User: How does this minibinder sit on its target, a RelE/ParE family toxin from a Cronobacter type II toxin-antitoxin system?

Target: MAEYRLTDEAQRDLKQIKKFTEIRFGTRHARAYLLKIRRTFEQLAHTPEMGEQSAIKVGYPLRRFPCASHIIYYSPPDSGIIVLAVLHHSRLPAGELSTRPV

Starting binder: REEELKEKLKKVLKKYGLKEEQLDVSLYDEDGDVSVFVFIEDDDGRTKVTIYESNGNTSIYSIYEEFDELAKEVVEVIKEFLKSQ

Here is the predicted structure of the unmutated complex.
């Protein structure tokens, strides 16, 4: 089974997304949105090539894939993926990713 | 109920030497369709364990082996709690 894992920072992103979505759109929307993100993680773990190679230079392979209002940034190991960030599409990824350890 | 689950999980954290403030639990009940999110921080405030239980599917998002046993026990408590509801 293809696996996916999240860095500390990606887990923090997910927690912030849950909190923000609950406050702004309610618990029903937050649950549905987080389920959609999980399904997307599962798809990317199974088929890591779905995402585009990112032009951002971070010193390791970086791919990106849109999920609703967010972009999932991940790096594929030999099997599965490591999710590095889940950022709202309005945010500038270079600044966010350059400050995150691998 | 979310508060009851949170109390059970605080006991698990205490067993592993963690403080109750390091635990964040959310339980969503949408017309009987129940989902649970758990976030556990280390002593430095970094989120080291994330568990999402929904529709009988369990996801553990931690990449750190040192938290594997904690995460496994948390999942067991969540599953037993949901079965008893």
């Amino acid at each position: 089974m293809a696996e996916y894992r999240l860095t500390d920072e990606a887990q923090r992103d997910l927690k912030q997304i849950k909190k923000f979505t609950e406050i702004r759109f309610g618990t029903r929307h937050a649950r549905a949105y987080l389920l959609k993100i999980r399904r997307t993680f599962e798809q990317l773990a199974h088929t890591p090539e779905m995402g585009e190679q990112s032009a951002i230079k971070v010193g390791y392979p970086l791919r990106r894939f849109p999920c609703a209002s967010h972009i999932i940034y991940y790096s594929p190991p030999d099997s599965g993926i490591i999710v590095l960030a889940v950022l709202h599409h309005s945010r500038l990824p270079a600044g966010e990713l350059s400050t995150r350890p691998v | 109920r979310e508060e009851e689950l949170k109390e059970k999980l605080k006991k698990v954290l205490k067993k592993y030497g963690l403080k109750e403030e390091q635990l964040d639990v959310s339980l969503y009940d949408e017309d009987g369709d129940v989902s649970v999110f758990v976030f556990i921080e280390d002593d430095d405030g970094r989120t080291k364990v994330t568990i999402y239980e929904s529709n009988g599917n369990t996801s553990i998002y931690s990449i750190y082996e040192e938290f594997d046993e904690l995460a496994k026990e948390v999942v067991e408590v969540i599953k037993e709690f949901l079965k008893s509801q």

Reply: All structures and outcomes here are computed predictions, not measurements. The binder lays four strands across a mostly helical, positively charged face. Its Phe37 and Phe39 rest against target Lys15, Lys18 and Leu34, its acidic residues pair with target Lys15 and Arg31, and its Tyr61 meets a target strand at Leu6.

User: Does changing binder Tyr64 to Ile make a better or worse binder?

Reply: Neither; predicted binding stays comparable, so the start remains the current lead. Isoleucine gives up tyrosine's hydrogen bond to target Asp8, apparently at little cost.

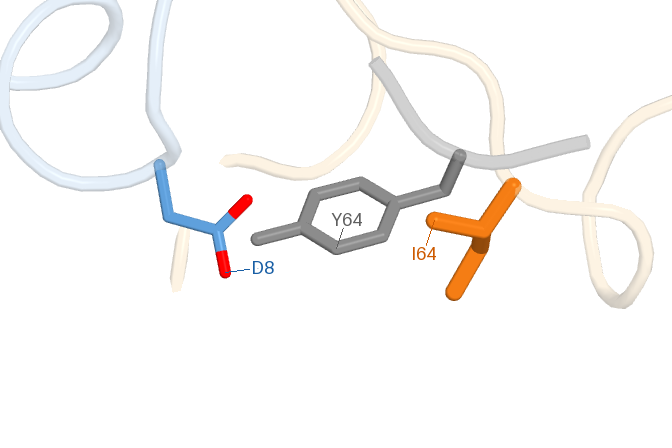
Tyr64 to Ile near target Asp8, with the old side chain gray, the new orange and target residues blue. The close-ups each come from a single predicted structure, whose polar contacts are dashed; some don't hold up in repeat predictions, and the text doesn't count them.

User: Tell me whether Tyr64 to His leaves binding better or worse.

Reply: Better, as modelled, and this becomes the current lead. Histidine keeps the hydrogen bond to target Asp8, while binder Ile63 gains contact with target Thr7. The smaller polar ring may fit this loop better.

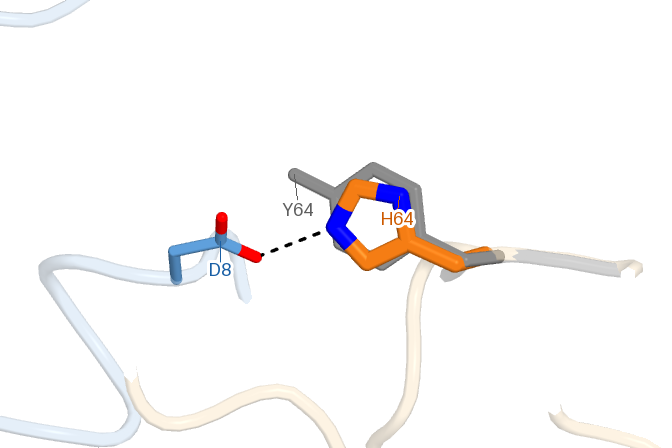
Tyr64 to His beside target Asp8.

User: With Ser35 to Val, does the binder hold on more firmly?

Reply: Yes, it is predicted to, and valine is carried forward. This second-strand position trades a hydrogen bond to target Arg31 for contact with target Leu35, still touching the arginine. A nonpolar side chain plausibly suits the leucine and the arginine's hydrocarbon stem.

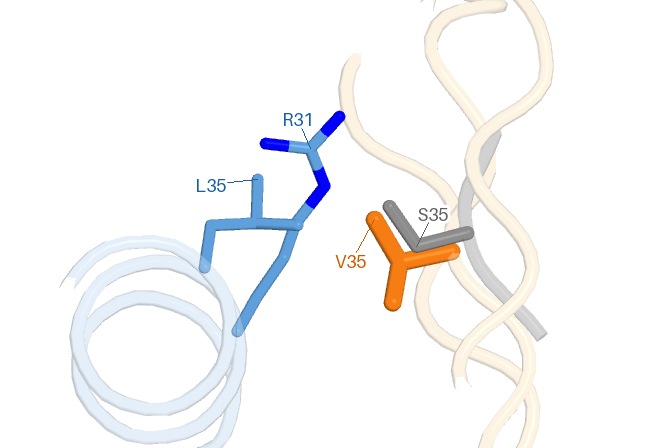
Ser35 to Val with target Arg31 and Leu35.

User: In what direction, if any, does Tyr61 to Asn move binding?

Reply: Downward, by prediction. On the fourth strand, tyrosine touches target Arg5 and shares a backbone hydrogen bond with target Leu6. Asparagine bonds to the backbone of target Tyr4 and Leu6, which apparently cannot make up for the ring.

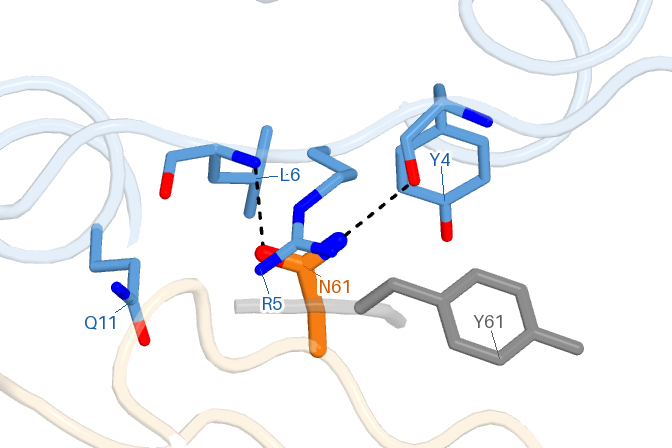
Tyr61 to Asn among target Tyr4, Arg5, Leu6 and Gln11.

User: Do Thr47 to Met and Ile63 to Lys together make a better or worse binder?

Reply: A far worse one, computationally. In the current lead, Thr47 hydrogen-bonds to target Asp8 and Gln11, and Ile63 lies along target Leu6 and Thr7. The variant cannot be placed reliably, and this trial does not separate the two replacements.

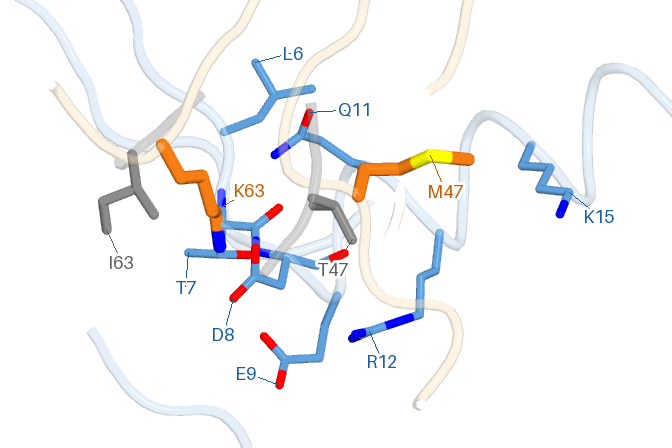
Thr47 to Met and Ile63 to Lys, overlaid on the earlier pose near target Leu6, Thr7, Asp8 and Gln11.

User: Is binding better or worse after Arg46 to Gly?

Reply: Far worse, the prediction says. This third-strand arginine only grazes target Asp8, so contacts explain little. The variant has no dependable placement; perhaps glycine's flexibility loosens the strand.

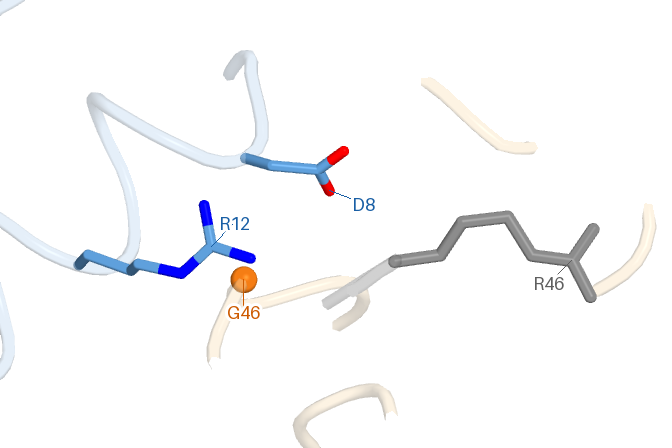
Arg46 to Gly, overlaid on the earlier pose near target Asp8 and Arg12.

User: Would Lys48 to Leu give a firmer hold?

Reply: No, a much weaker one is expected. Lysine merely brushes target Gln11, and leucine brushes target Asp8 and Gln11. Binder Val35 loses target Leu35, but salt bridges form elsewhere, so the contacts leave this large drop unexplained.

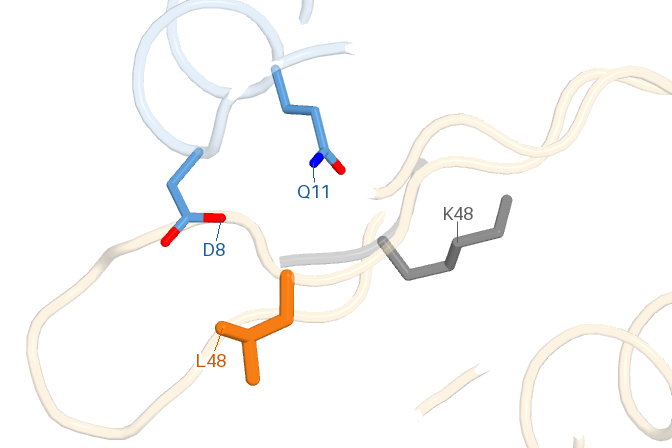
Lys48 to Leu near target Asp8 and Gln11.

User: Which way, if any, do Thr47 to Met and Val49 to Thr move binding?

Reply: Upward in the model, and both join the current lead. On the third strand, methionine sacrifices hydrogen bonds but still touches target Asp8 and Gln11 and reaches target Arg12. Thr49 adds a side-chain hydrogen bond to target Gln11, possibly replacing the one Thr47 supplied. Neither earns the credit alone, though methionine is evidently tolerated in this pairing.

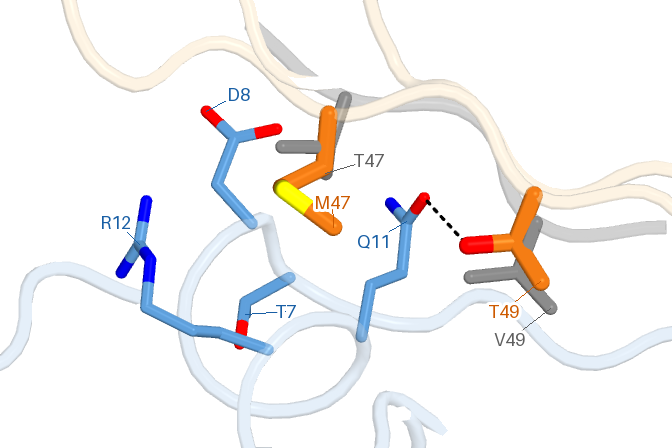
Thr47 to Met and Val49 to Thr with target Asp8, Gln11 and Arg12.

User: Is the binder better or worse with Tyr61 to Trp plus Ile63 to Val?

Reply: Worse, as predicted. Tryptophan keeps tyrosine's partners and adds target Leu14 and Phe41, while valine settles against target Arg5. However, binder Phe37 loses target Lys18 and Arg31, so the pair may shift the sheet unfavorably.

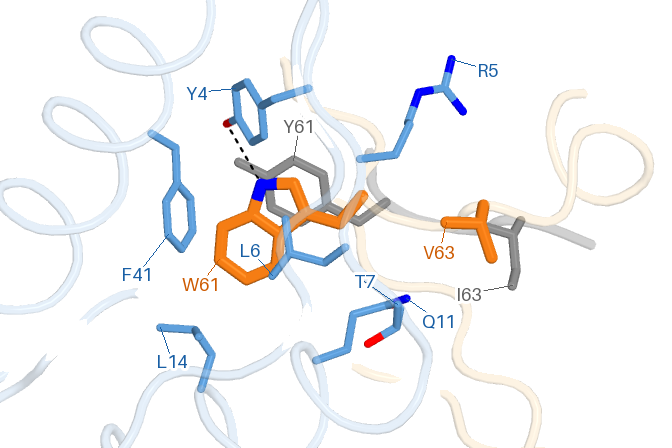
Tyr61 to Trp and Ile63 to Val among target Tyr4, Arg5, Leu6, Leu14 and Phe41.

User: Tell me how Thr49 to Leu with Ser59 to Gln compares with the current lead.

Reply: Modelled binding is far worse. Leucine loses threonine's hydrogen bonds to target Gln11, and glutamine leans on target Tyr4 instead of bonding to target Arg38. Losing either polar anchor could be responsible.

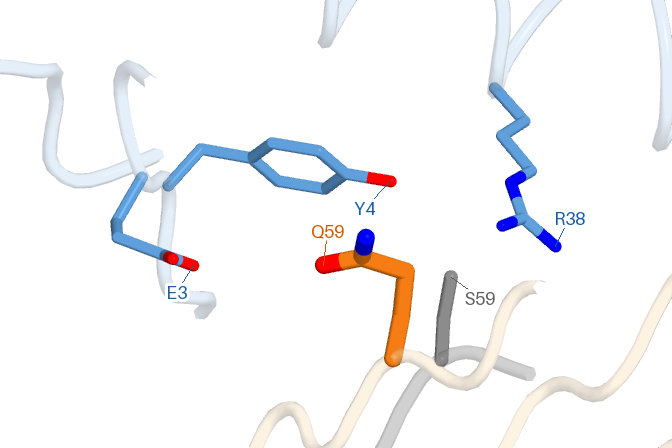
Ser59 to Gln near target Glu3, Tyr4 and Arg38.

User: Does the binder grip more firmly with Glu53 to Lys?

Reply: No, less firmly, by computation. Glutamate lies against target Leu35 and forms a salt bridge with target Arg38. Lysine loses both and brings a positive charge near target Arg31, which probably repels it.

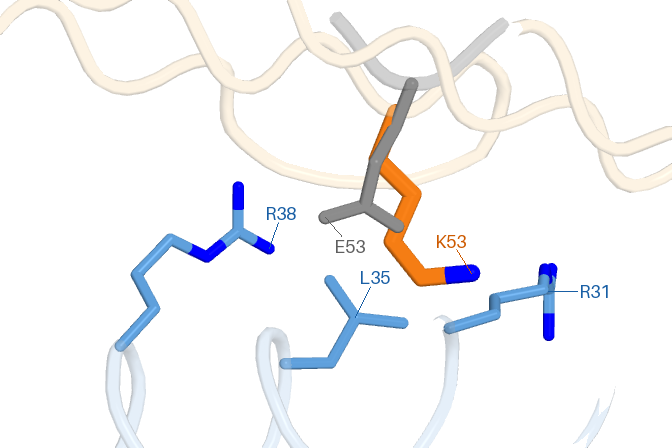
Glu53 to Lys with target Arg31, Leu35 and Arg38.

User: Where does Ser62 to Gly take binding?

Reply: Sharply downward, in the prediction. This loop serine scarcely meets target Gln11. Glycine gains a backbone hydrogen bond to target Arg5, but binder Lys48 and Tyr61 lose their bonds to target Gln11 and Tyr4, respectively. A looser loop may unsettle those anchors.

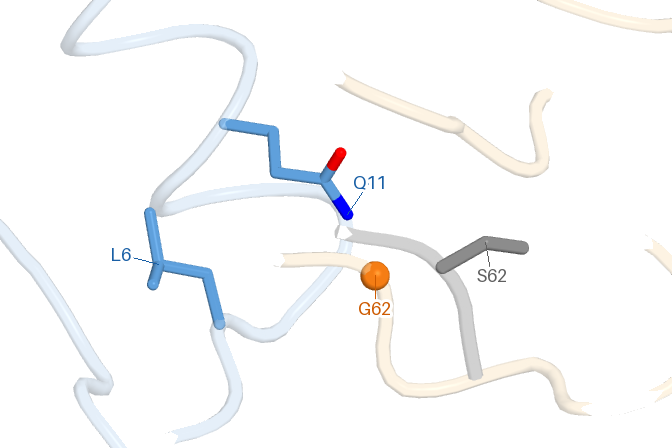
Ser62 to Gly near target Leu6 and Gln11.

User: Does Ile51 to Glu yield a better or worse binder?

Reply: A far worse one is predicted. Isoleucine rests against target Arg38. Glutamate could in principle pair with that arginine, but no reliable bound arrangement emerges, suggesting that this third-strand position needs nonpolar bulk.

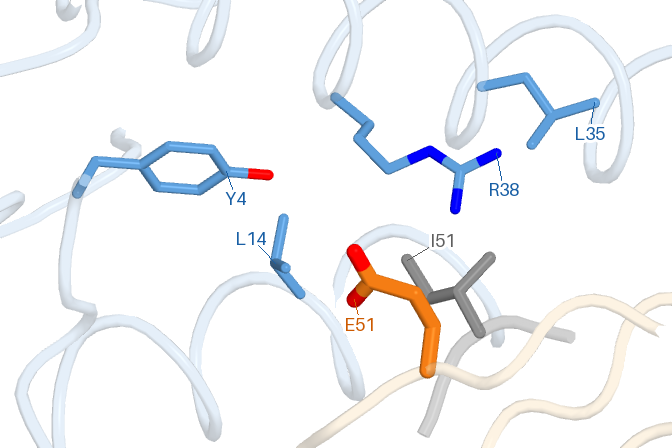
Ile51 to Glu, overlaid on the earlier pose among target Tyr4, Leu14, Leu35 and Arg38.

User: Does Ser26 to Asn leave binding better or worse?

Reply: Far worse, as computed. Both side chains hydrogen-bond from the first strand to target Lys18, but binder Asp24 loses its salt bridge to that lysine. The larger amide may disturb their shared arrangement, though that hardly explains so large a drop.

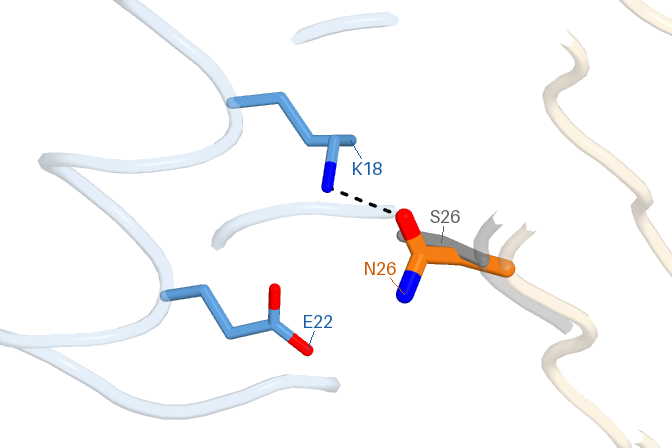
Ser26 to Asn beside target Lys18 and Glu22.

User: Would His64 to Lys make the hold firmer?

Reply: No, the expected hold is weaker. Histidine hydrogen-bonds to target Asp8, whereas lysine finds no lasting partner despite its complementary charge. Shape seems to matter more than charge here.

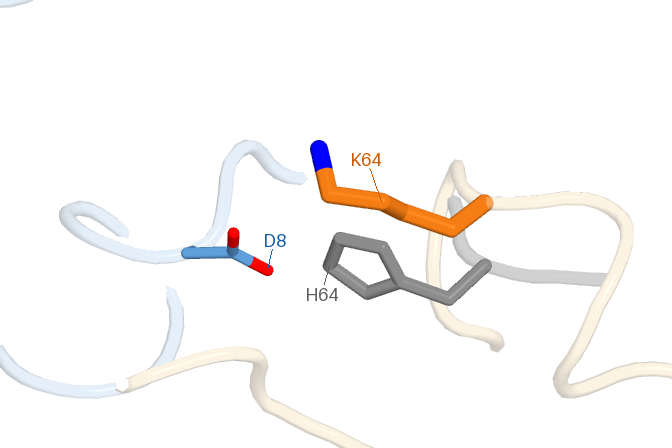
His64 to Lys near target Asp8.

User: In what direction, if any, do Phe39 to Asn and Glu53 to His move binding?

Reply: Steeply downward, the model predicts, leaving no trustworthy placement. The pair removes a ring lying against target Leu14 and Lys15 and the acid paired with target Arg38. Either loss may contribute.

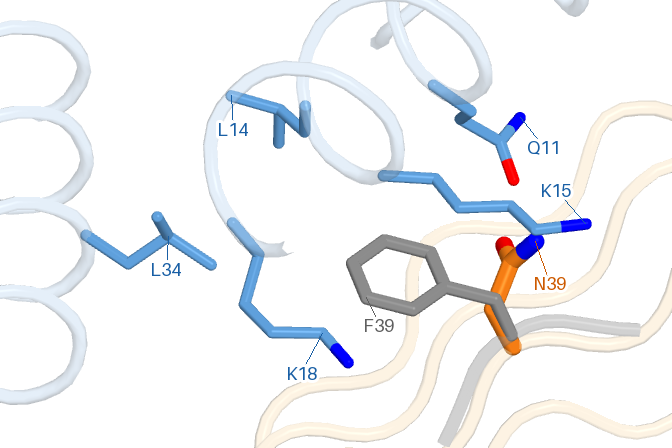
Phe39 to Asn, overlaid on the earlier pose near target Leu14, Lys15 and Lys18.

User: Which design is best overall?

Reply: The one carrying Ser35 to Val, Thr47 to Met, Val49 to Thr and Tyr64 to His. Its predicted binding is far better than the start's, and its interface is confidently modelled.

Final binder: REEELKEKLKKVLKKYGLKEEQLDVSLYDEDGDVVVFVFIEDDDGRMKTTIYESNGNTSIYSIHEEFDELAKEVVEVIKEFLKSQ

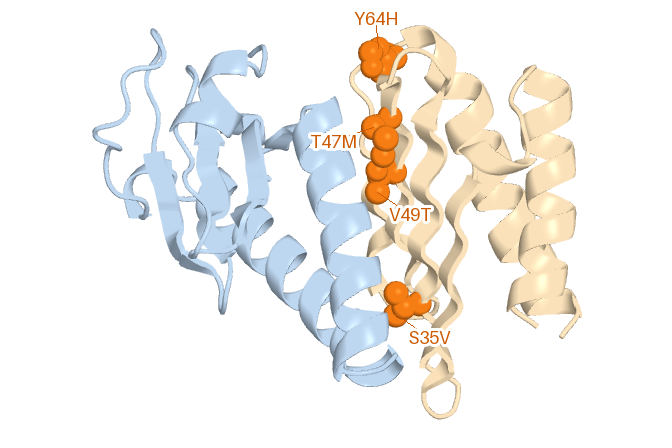
The final complex, with the target pale blue, the binder pale orange and side chains that differ from the start as orange spheres.

User: What does this target want from a binder?

Reply: The predictions favor a sheet with a nonpolar center: binder Val35, Phe37 and Phe39 covering target Leu35, Leu34 and Leu14, with binder Ile51 against target Arg38. Around it, binder acids Asp24, Glu30, Glu41 and Glu53 meet target Lys18, Arg28, Arg31, Arg12 and Arg38.

They also favor small hydrogen-bonding side chains at binder Ser26, Thr49 and Ser59, facing target Lys18, Gln11 and Arg38, with binder Met47 accompanying the threonine. Tyrosine at binder position 61 suits the target's strand, and histidine at 64 suits target Asp8.

The predictions discourage glycine at binder positions 46 and 62 and leucine at 48, although these positions touch the target only lightly. They also disfavor acid at 51, lysine at 53 or 64, and asparagine at 26 or 61. Extra contacts alone do not ensure better predicted binding.